Scientist: The target is dynein light chain from Bryopsida, and the binder is a nanobody; each chain is numbered straight through from its first residue shown.
Target sequence: MLDPSPSLLSRRAKLKEPSKAAEEQTLIGETDMPHLMQSHALRVASEALDSHNVTDCKEIACYIKKQFDKTYGAGWQCVTGVGFGSYITHSSGSFIHFCIGRLAVMLFKAAT
Starting nanobody, the first parent: EVQLVESGGGLVQAGGSLRLSCVASGIILSDHDLAWYRQPPGNERDWVATIGDEGTVYADSVKGRFTVSRDNAKNTLYLQMNSLEPEDTATYYCWDLDDDIWGQGTLVTVSS
Both the structures and the effects of each change are computed, the effects being inferred from how a structure prediction model scores the interface, and nothing here is measured. The first change is histidine in place of Asp33, in the binder's CDR1. Asp33 only grazes the target's Arg43 in the parent. Is predicted binding gained or reduced?

Colleague: Neither; it's predicted to be about unchanged, so the parent stays as it is. The model gives no placement of His33 that can be trusted, so its contacts can't be read. Since Asp33 has only a light touch on Arg43 here, there is probably little to lose by replacing it.

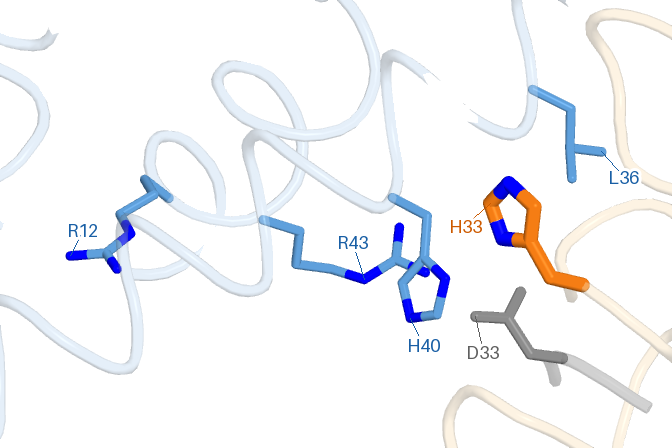
Histidine in place of the binder's Asp33, with the old side chain in gray, the new one in orange, and the target's Arg12, Leu36, His40 and Arg43 in blue. Here and below, any dashes link polar atoms that lie close in one sampled model; only those that persist from model to model count as bonds in the text.

Scientist: Next, CDR3. Trp95 of the binder lies against the target's Lys70. Say we engineer serine in place of Trp95. Gain, loss, or no real change in predicted binding?

Colleague: Gain. The design is predicted to bind better, so Ser95 is carried forward in the new parent. Ser95 itself has no steady contact with the target. Instead the binder shifts, and its framework residue Tyr37 now hydrogen-bonds to the backbone of the target's Thr71. A likely reason is size: with the bulky indole gone, the binder may be free to settle differently.

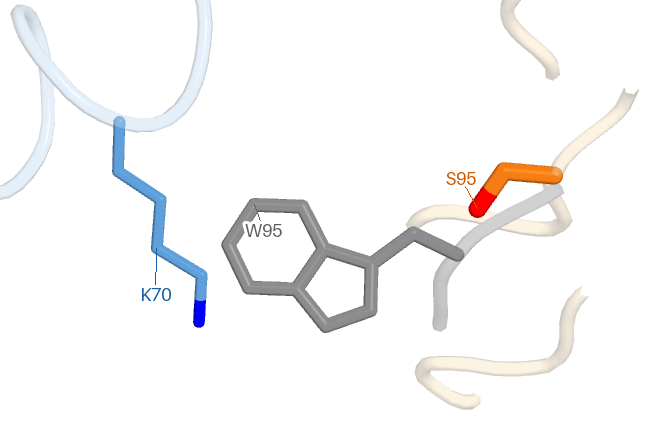
Serine in place of the binder's Trp95, shown with the target's Lys70.

Scientist: On that parent, take asparagine in place of Asp31, in CDR1. Asp31 has no steady contact with the target. True or false: with this change, the design is predicted to bind less well than the parent.

Colleague: False; it's predicted to bind about as well, and the parent doesn't change. The pose moves a little and Asn31 brushes the target's Arg12. Asparagine is close to aspartate in size and still polar, which probably explains why so little happens.

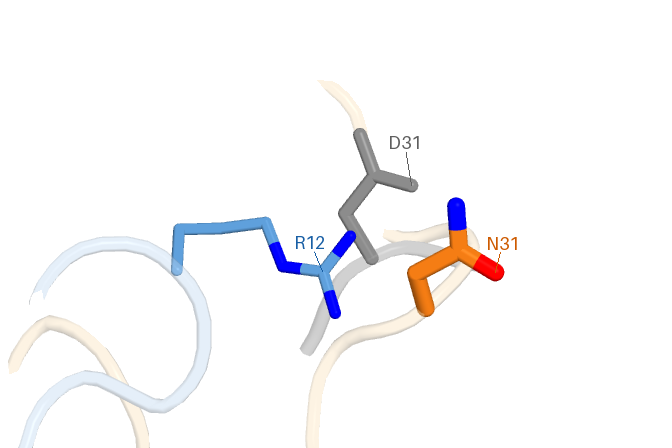
Asparagine in place of the binder's Asp31, with the old binder laid onto the new pose, near the target's Arg12.

Scientist: One residue along in CDR1, His32 also lacks a steady target contact. Is threonine in place of His32 tolerated without loss of predicted affinity?

Colleague: Yes, tolerated, with predicted affinity about unchanged; the parent stays. Thr32 makes no steady contact either, though the pose shifts. The simplest inference is that this side chain contributes little to the interface, whichever of the two it is.

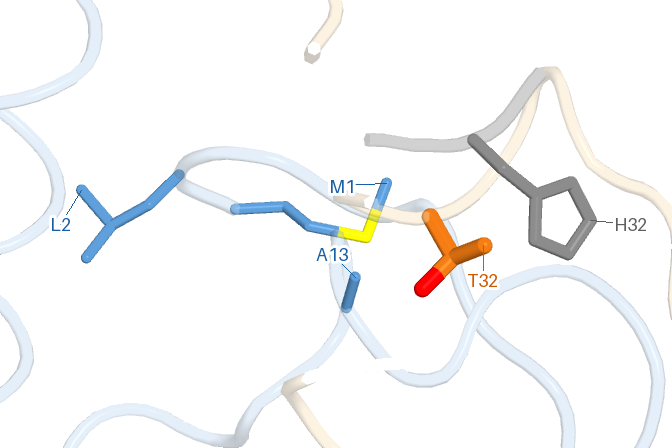
Threonine in place of the binder's His32, shown with the target's Met1, Leu2 and Ala13.

Scientist: Back to position 31, where the parent still has Asp31 and no steady contact. With leucine in place of Asp31, does the design bind more tightly or more loosely than the parent, as predicted?

Colleague: More loosely, and by a large margin, so the change is dropped. The model no longer finds a placement for Leu31 that can be trusted. Asp31 had no steady contact to lose, so the contacts don't explain the size of the drop. One possibility is that a greasy side chain suits this spot poorly, where polar aspartate and asparagine are both accepted.

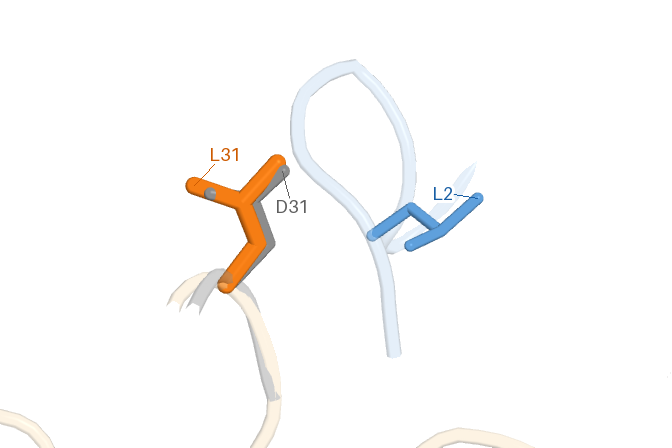
Leucine in place of the binder's Asp31, laid onto the earlier design's pose, near the target's Leu2.

Scientist: Now CDR2. Glu54 rests against the target's Leu36 and hydrogen-bonds to Ser39. Is predicted binding gained or reduced with aspartate in place of Glu54?

Colleague: Neither; the prediction is about level, and Glu54 stays in the parent. Asp54 keeps the hydrogen bond to Ser39 and lies against both His35 and Leu36, in a slightly shifted pose. The shorter acid has the same charge and can apparently do much the same job.

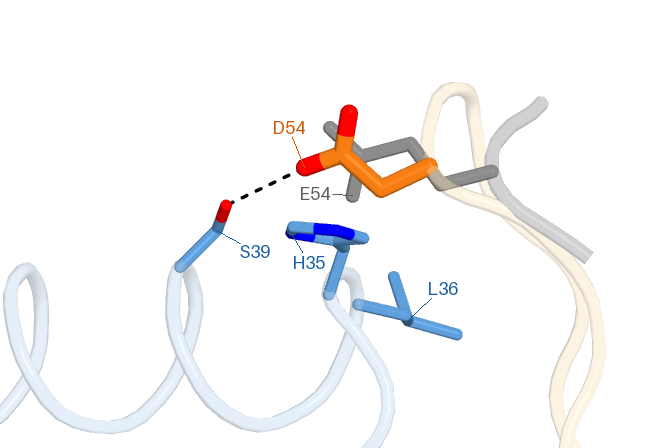
Aspartate in place of the binder's Glu54, shown with the target's His35, Leu36 and Ser39.

Scientist: Also in CDR2, Gly52 just reaches the target's Leu36. Say we engineer threonine in place of Gly52. Gain, loss, or no real change in predicted binding?

Colleague: Loss. The design is predicted to bind less well, and the parent keeps Gly52. No reliable placement of Thr52 comes out, so there are no new contacts to discuss. Glycine has no side chain, and there may simply be little room here for one.

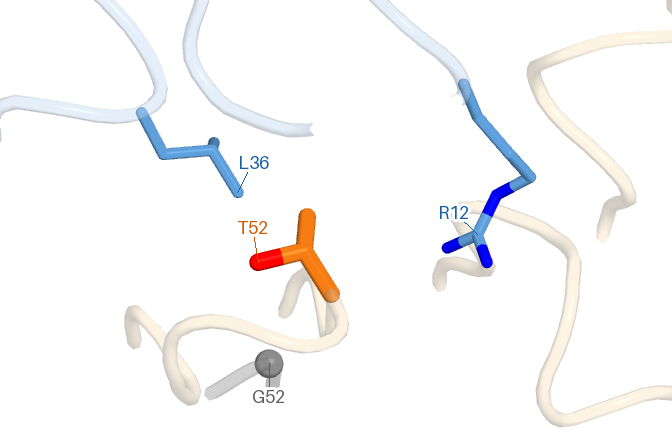
Threonine in place of the binder's Gly52, shown with the target's Arg12 and Leu36.

Scientist: In CDR3, Asp99 has no steady contact with the target. True or false: with glutamate in place of Asp99, the design is predicted to bind less well than the parent.

Colleague: False; it's predicted to bind about as well, with no change of parent. Glu99 does form a salt bridge with the target's Arg11, as the longer acid may reach further. Why that brings no predicted benefit isn't clear from the contacts, though the pose shifts too.

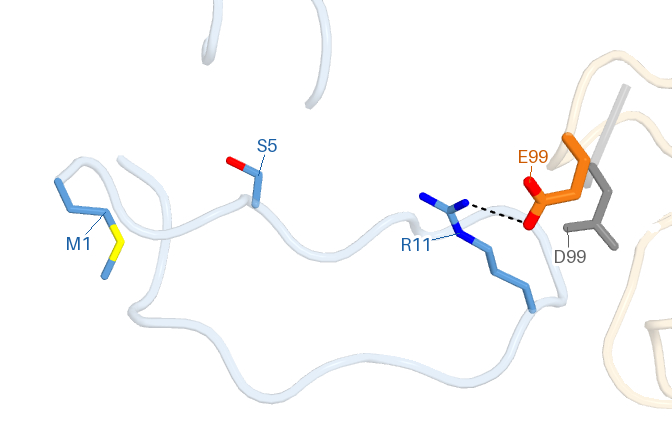
Glutamate in place of the binder's Asp99, shown with the target's Met1, Ser5 and Arg11.

Scientist: Leu97, also in CDR3, lay against the target's Thr71 in the starting nanobody but has no steady contact in the present parent. Is isoleucine in place of Leu97 tolerated without loss of predicted affinity?

Colleague: Yes, and predicted affinity even improves. Ile97 joins Ser95 in the new parent. The visible difference is small: Ile97 just reaches Thr71. Both residues are greasy and the same size, so the branched shape of isoleucine may suit the spot better, but one faint contact is thin evidence.

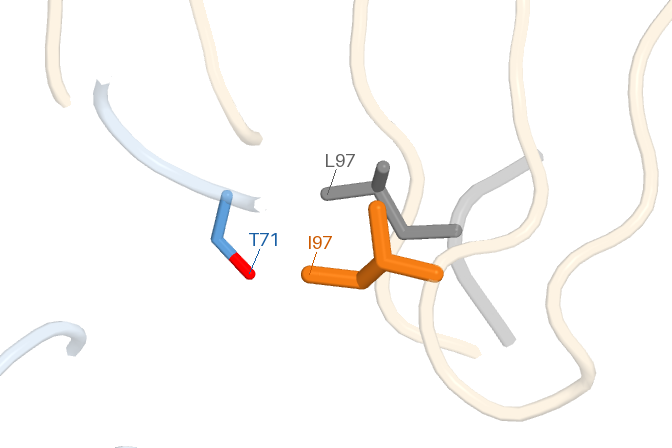
Isoleucine in place of the binder's Leu97, shown with the target's Thr71.

Scientist: On this parent, Glu54 lies against the target's His35 and Leu36 and hydrogen-bonds to Ser39. With arginine in place of Glu54, does the design bind more tightly or more loosely than the parent, as predicted?

Colleague: More loosely, so Glu54 stays. Arg54 still lies against His35 and Leu36, but the hydrogen bond to Ser39 is gone and the pose shifts. The likely reason is that lost bond, together with the swap from negative to positive charge.

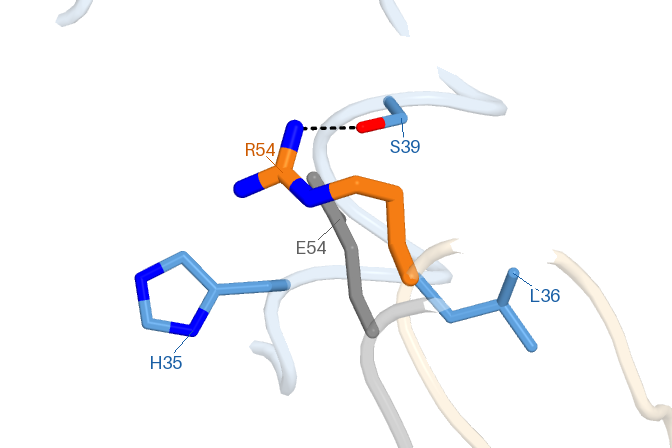
Arginine in place of the binder's Glu54, shown with the target's His35, Leu36 and Ser39.

Scientist: Let's repeat histidine in place of Asp33, since the parent is different now: Asp33 forms a salt bridge with the target's Arg43. Is predicted binding gained or reduced?

Colleague: Reduced, and heavily; Asp33 stays. His33 hydrogen-bonds to Arg43 and lies against His40, but the whole pose rearranges. Tyr37 swaps the backbone of Thr71 for that of Lys70, Trp47 moves from Thr71 to Gly73, and Thr50 picks up a hydrogen bond to the backbone of Thr71. Losing the negative charge opposite Arg43 is the likely cause. On the starting nanobody, where Asp33 only grazed that arginine, the same change cost almost nothing.

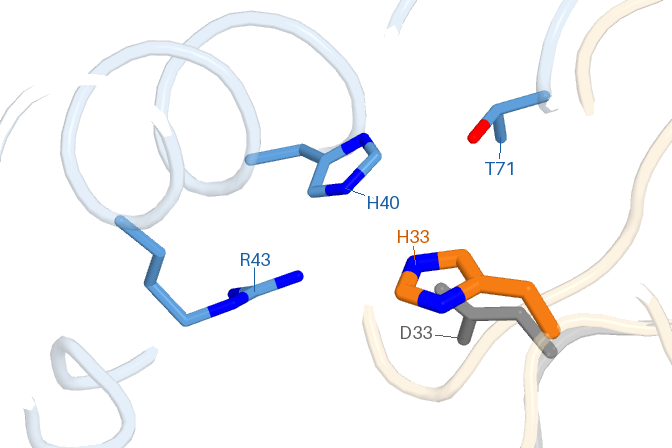
Histidine in place of the binder's Asp33 on the later parent, with the old binder laid onto the new pose, near the target's His40, Arg43 and Thr71.

Scientist: Then keep the charge. Say we engineer glutamate in place of Asp33, which is paired with Arg43. Gain, loss, or no real change in predicted binding?

Colleague: Loss; the parent is unchanged. Glu33 keeps the salt bridge with Arg43, yet the pose shifts and the design is predicted to bind less well. The contacts don't show why. The extra length of glutamate is the obvious suspect, which would mean that charge alone isn't enough here.

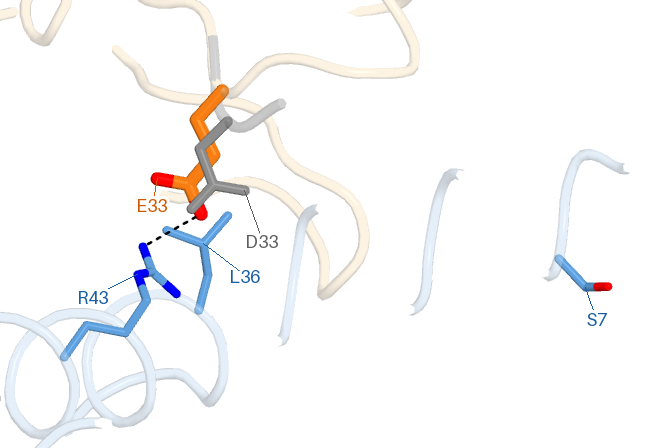
Glutamate in place of the binder's Asp33, shown with the target's Ser7, Leu36 and Arg43.

Scientist: Aspartate in place of Glu54 deserves a second look on this parent, where Glu54 touches His35 and Leu36 and hydrogen-bonds to Ser39. True or false: the design is now predicted to bind less well than the parent.

Colleague: True, it's predicted to bind less well, and Glu54 is kept. Asp54 retains all three contacts, and Val57 even gains one with the target's Met37 as the pose shifts. So the contacts don't account for the loss. The same change was neutral before Ile97 came in, which suggests that its effect depends on the surrounding design.

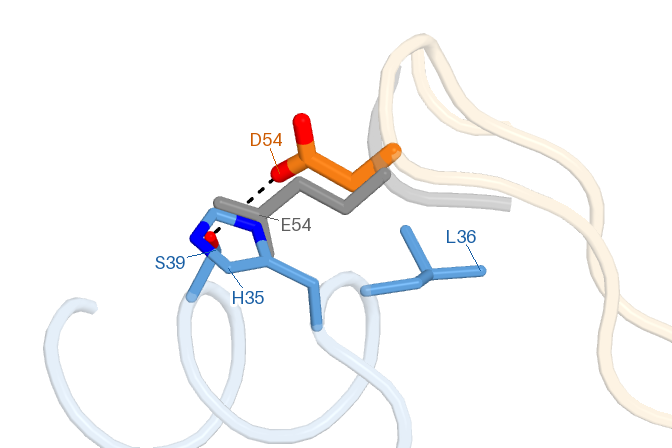
Aspartate in place of the binder's Glu54 on the later parent, with the old binder laid onto the new pose, near the target's His35, Leu36 and Ser39.

Scientist: Position 31 again: Asp31 still has no steady contact. Is tyrosine in place of Asp31 tolerated without loss of predicted affinity?

Colleague: No, some predicted affinity is lost, and Asp31 remains. Tyr31 finds no steady contact of its own. The pose shifts, and Tyr37 gains a hydrogen bond to the backbone of Lys70, which evidently doesn't make up for it. The contacts leave the loss unexplained; the bulk of the aromatic ring may be a poor fit.

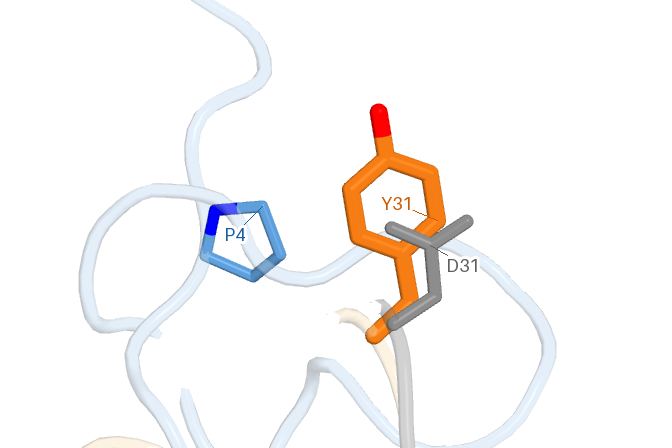
Tyrosine in place of the binder's Asp31, shown with the target's Pro4.

Scientist: In CDR2, Thr50 lies against the target's Leu36. With valine in place of Thr50, does the design bind more tightly or more loosely than the parent, as predicted?

Colleague: More tightly, so Val50 is carried forward with Ser95 and Ile97. Val50 touches Leu36 and also Tyr72. The pose shifts, and Trp47 gives up its contact with Thr71 and gains a hydrogen bond to the backbone of Tyr72. Valine is about the size of threonine but lacks the hydroxyl, so it probably sits more comfortably against a greasy leucine and an aromatic ring.

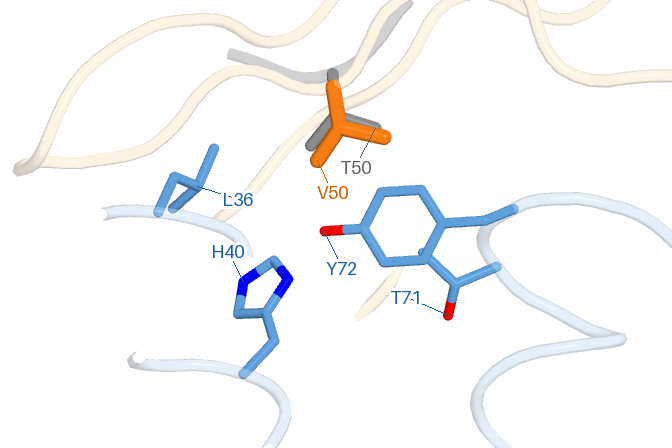
Valine in place of the binder's Thr50, shown with the target's Leu36, His40, Thr71 and Tyr72.

Scientist: On the new parent, Gly52 still makes only a slight contact with Leu36. Is predicted binding gained or reduced with lysine in place of Gly52?

Colleague: Reduced, by a large margin; Gly52 stays. Lys52 only skims the target's His40, while the binder moves around it. The salt bridges from Asp33 to Arg43 and from Asp100 to Lys70 disappear, and Val50 leaves Leu36 for Thr71. Asp46 gains a salt bridge with the target's Lys109, and Trp47 a contact with Met37, but these don't compensate. A long side chain probably can't be fitted here without disturbing the pose, in line with the loss seen for threonine.

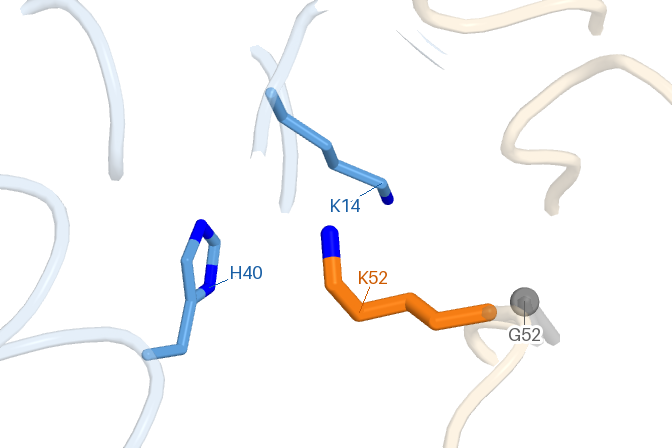
Lysine in place of the binder's Gly52, with the old binder laid onto the new pose, near the target's Lys14 and His40.

Scientist: And position 33 once more, with Asp33 in its salt bridge to Arg43. Say we engineer glutamine in place of Asp33. Gain, loss, or no real change in predicted binding?

Colleague: Loss, so Asp33 stays. Gln33 still hydrogen-bonds to Arg43, but in a shifted pose and without a charge. Trading a salt bridge for a neutral hydrogen bond is the likely reason, and glutamine is also longer than aspartate.

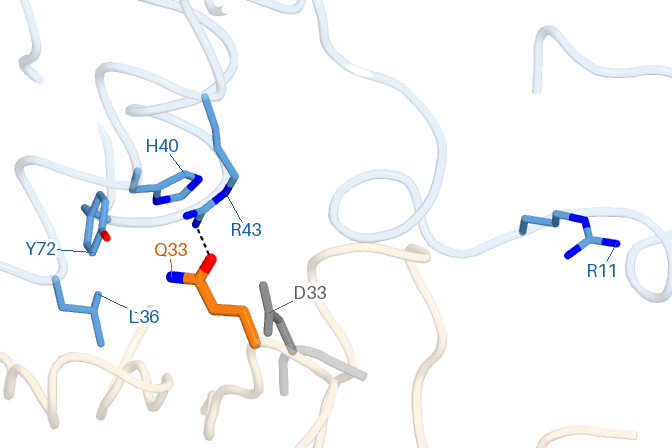
Glutamine in place of the binder's Asp33, shown with the target's Arg11, Leu36, His40, Arg43 and Tyr72.

Scientist: Which design is the best overall, then?

Colleague: The last parent: the starting nanobody with Ser95, Ile97 and Val50. It's predicted to bind far better than the start, though the model is only moderately confident in its interface.
Best design: EVQLVESGGGLVQAGGSLRLSCVASGIILSDHDLAWYRQPPGNERDWVAVIGDEGTVYADSVKGRFTVSRDNAKNTLYLQMNSLEPEDTATYYCSDIDDDIWGQGTLVTVSS

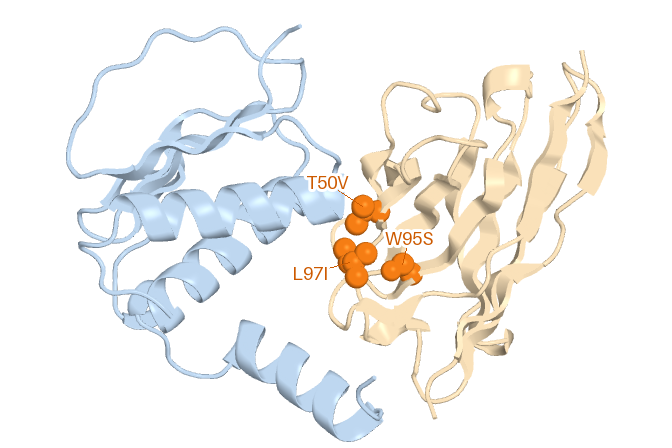
The whole final complex, with the target in pale blue, the binder in pale orange, and the side chains that differ from the start as orange spheres.

Scientist: What does this target want from a binder?

Colleague: The predictions favor acids facing its basic patch. In the final model, Asp33 pairs with Arg43, Asp98 with Arg11 and Arg43, and Asp100 with Lys70. Only position 33 was tested, and once its salt bridge had formed, histidine, glutamine and even glutamate all lost out. So a short, negative side chain is favored there.

Next to that patch, the target's Leu36 and Tyr72 favor a small greasy residue, valine, at position 50. Val57 also lies against Leu36 and Pro34, and Trp47 against Tyr72, while Trp47 and Tyr37 hydrogen-bond to the backbone of Tyr72 and Thr71. Those three binder residues were never varied, so their importance is inferred from contacts alone. At position 54, glutamate is the safest choice: arginine is worse, and aspartate was neutral on one parent and worse on a later one.

As for what to avoid, the predictions speak against any side chain at position 52, where threonine and lysine both lose, and against leucine or tyrosine at position 31, where asparagine is harmless. In CDR3, serine is favored over bulky tryptophan at 95, and isoleucine over leucine at 97, though the contacts explain that second preference poorly. Positions 32 and 99 each accepted the single change tried, on an earlier parent, so they look like the freer places to vary.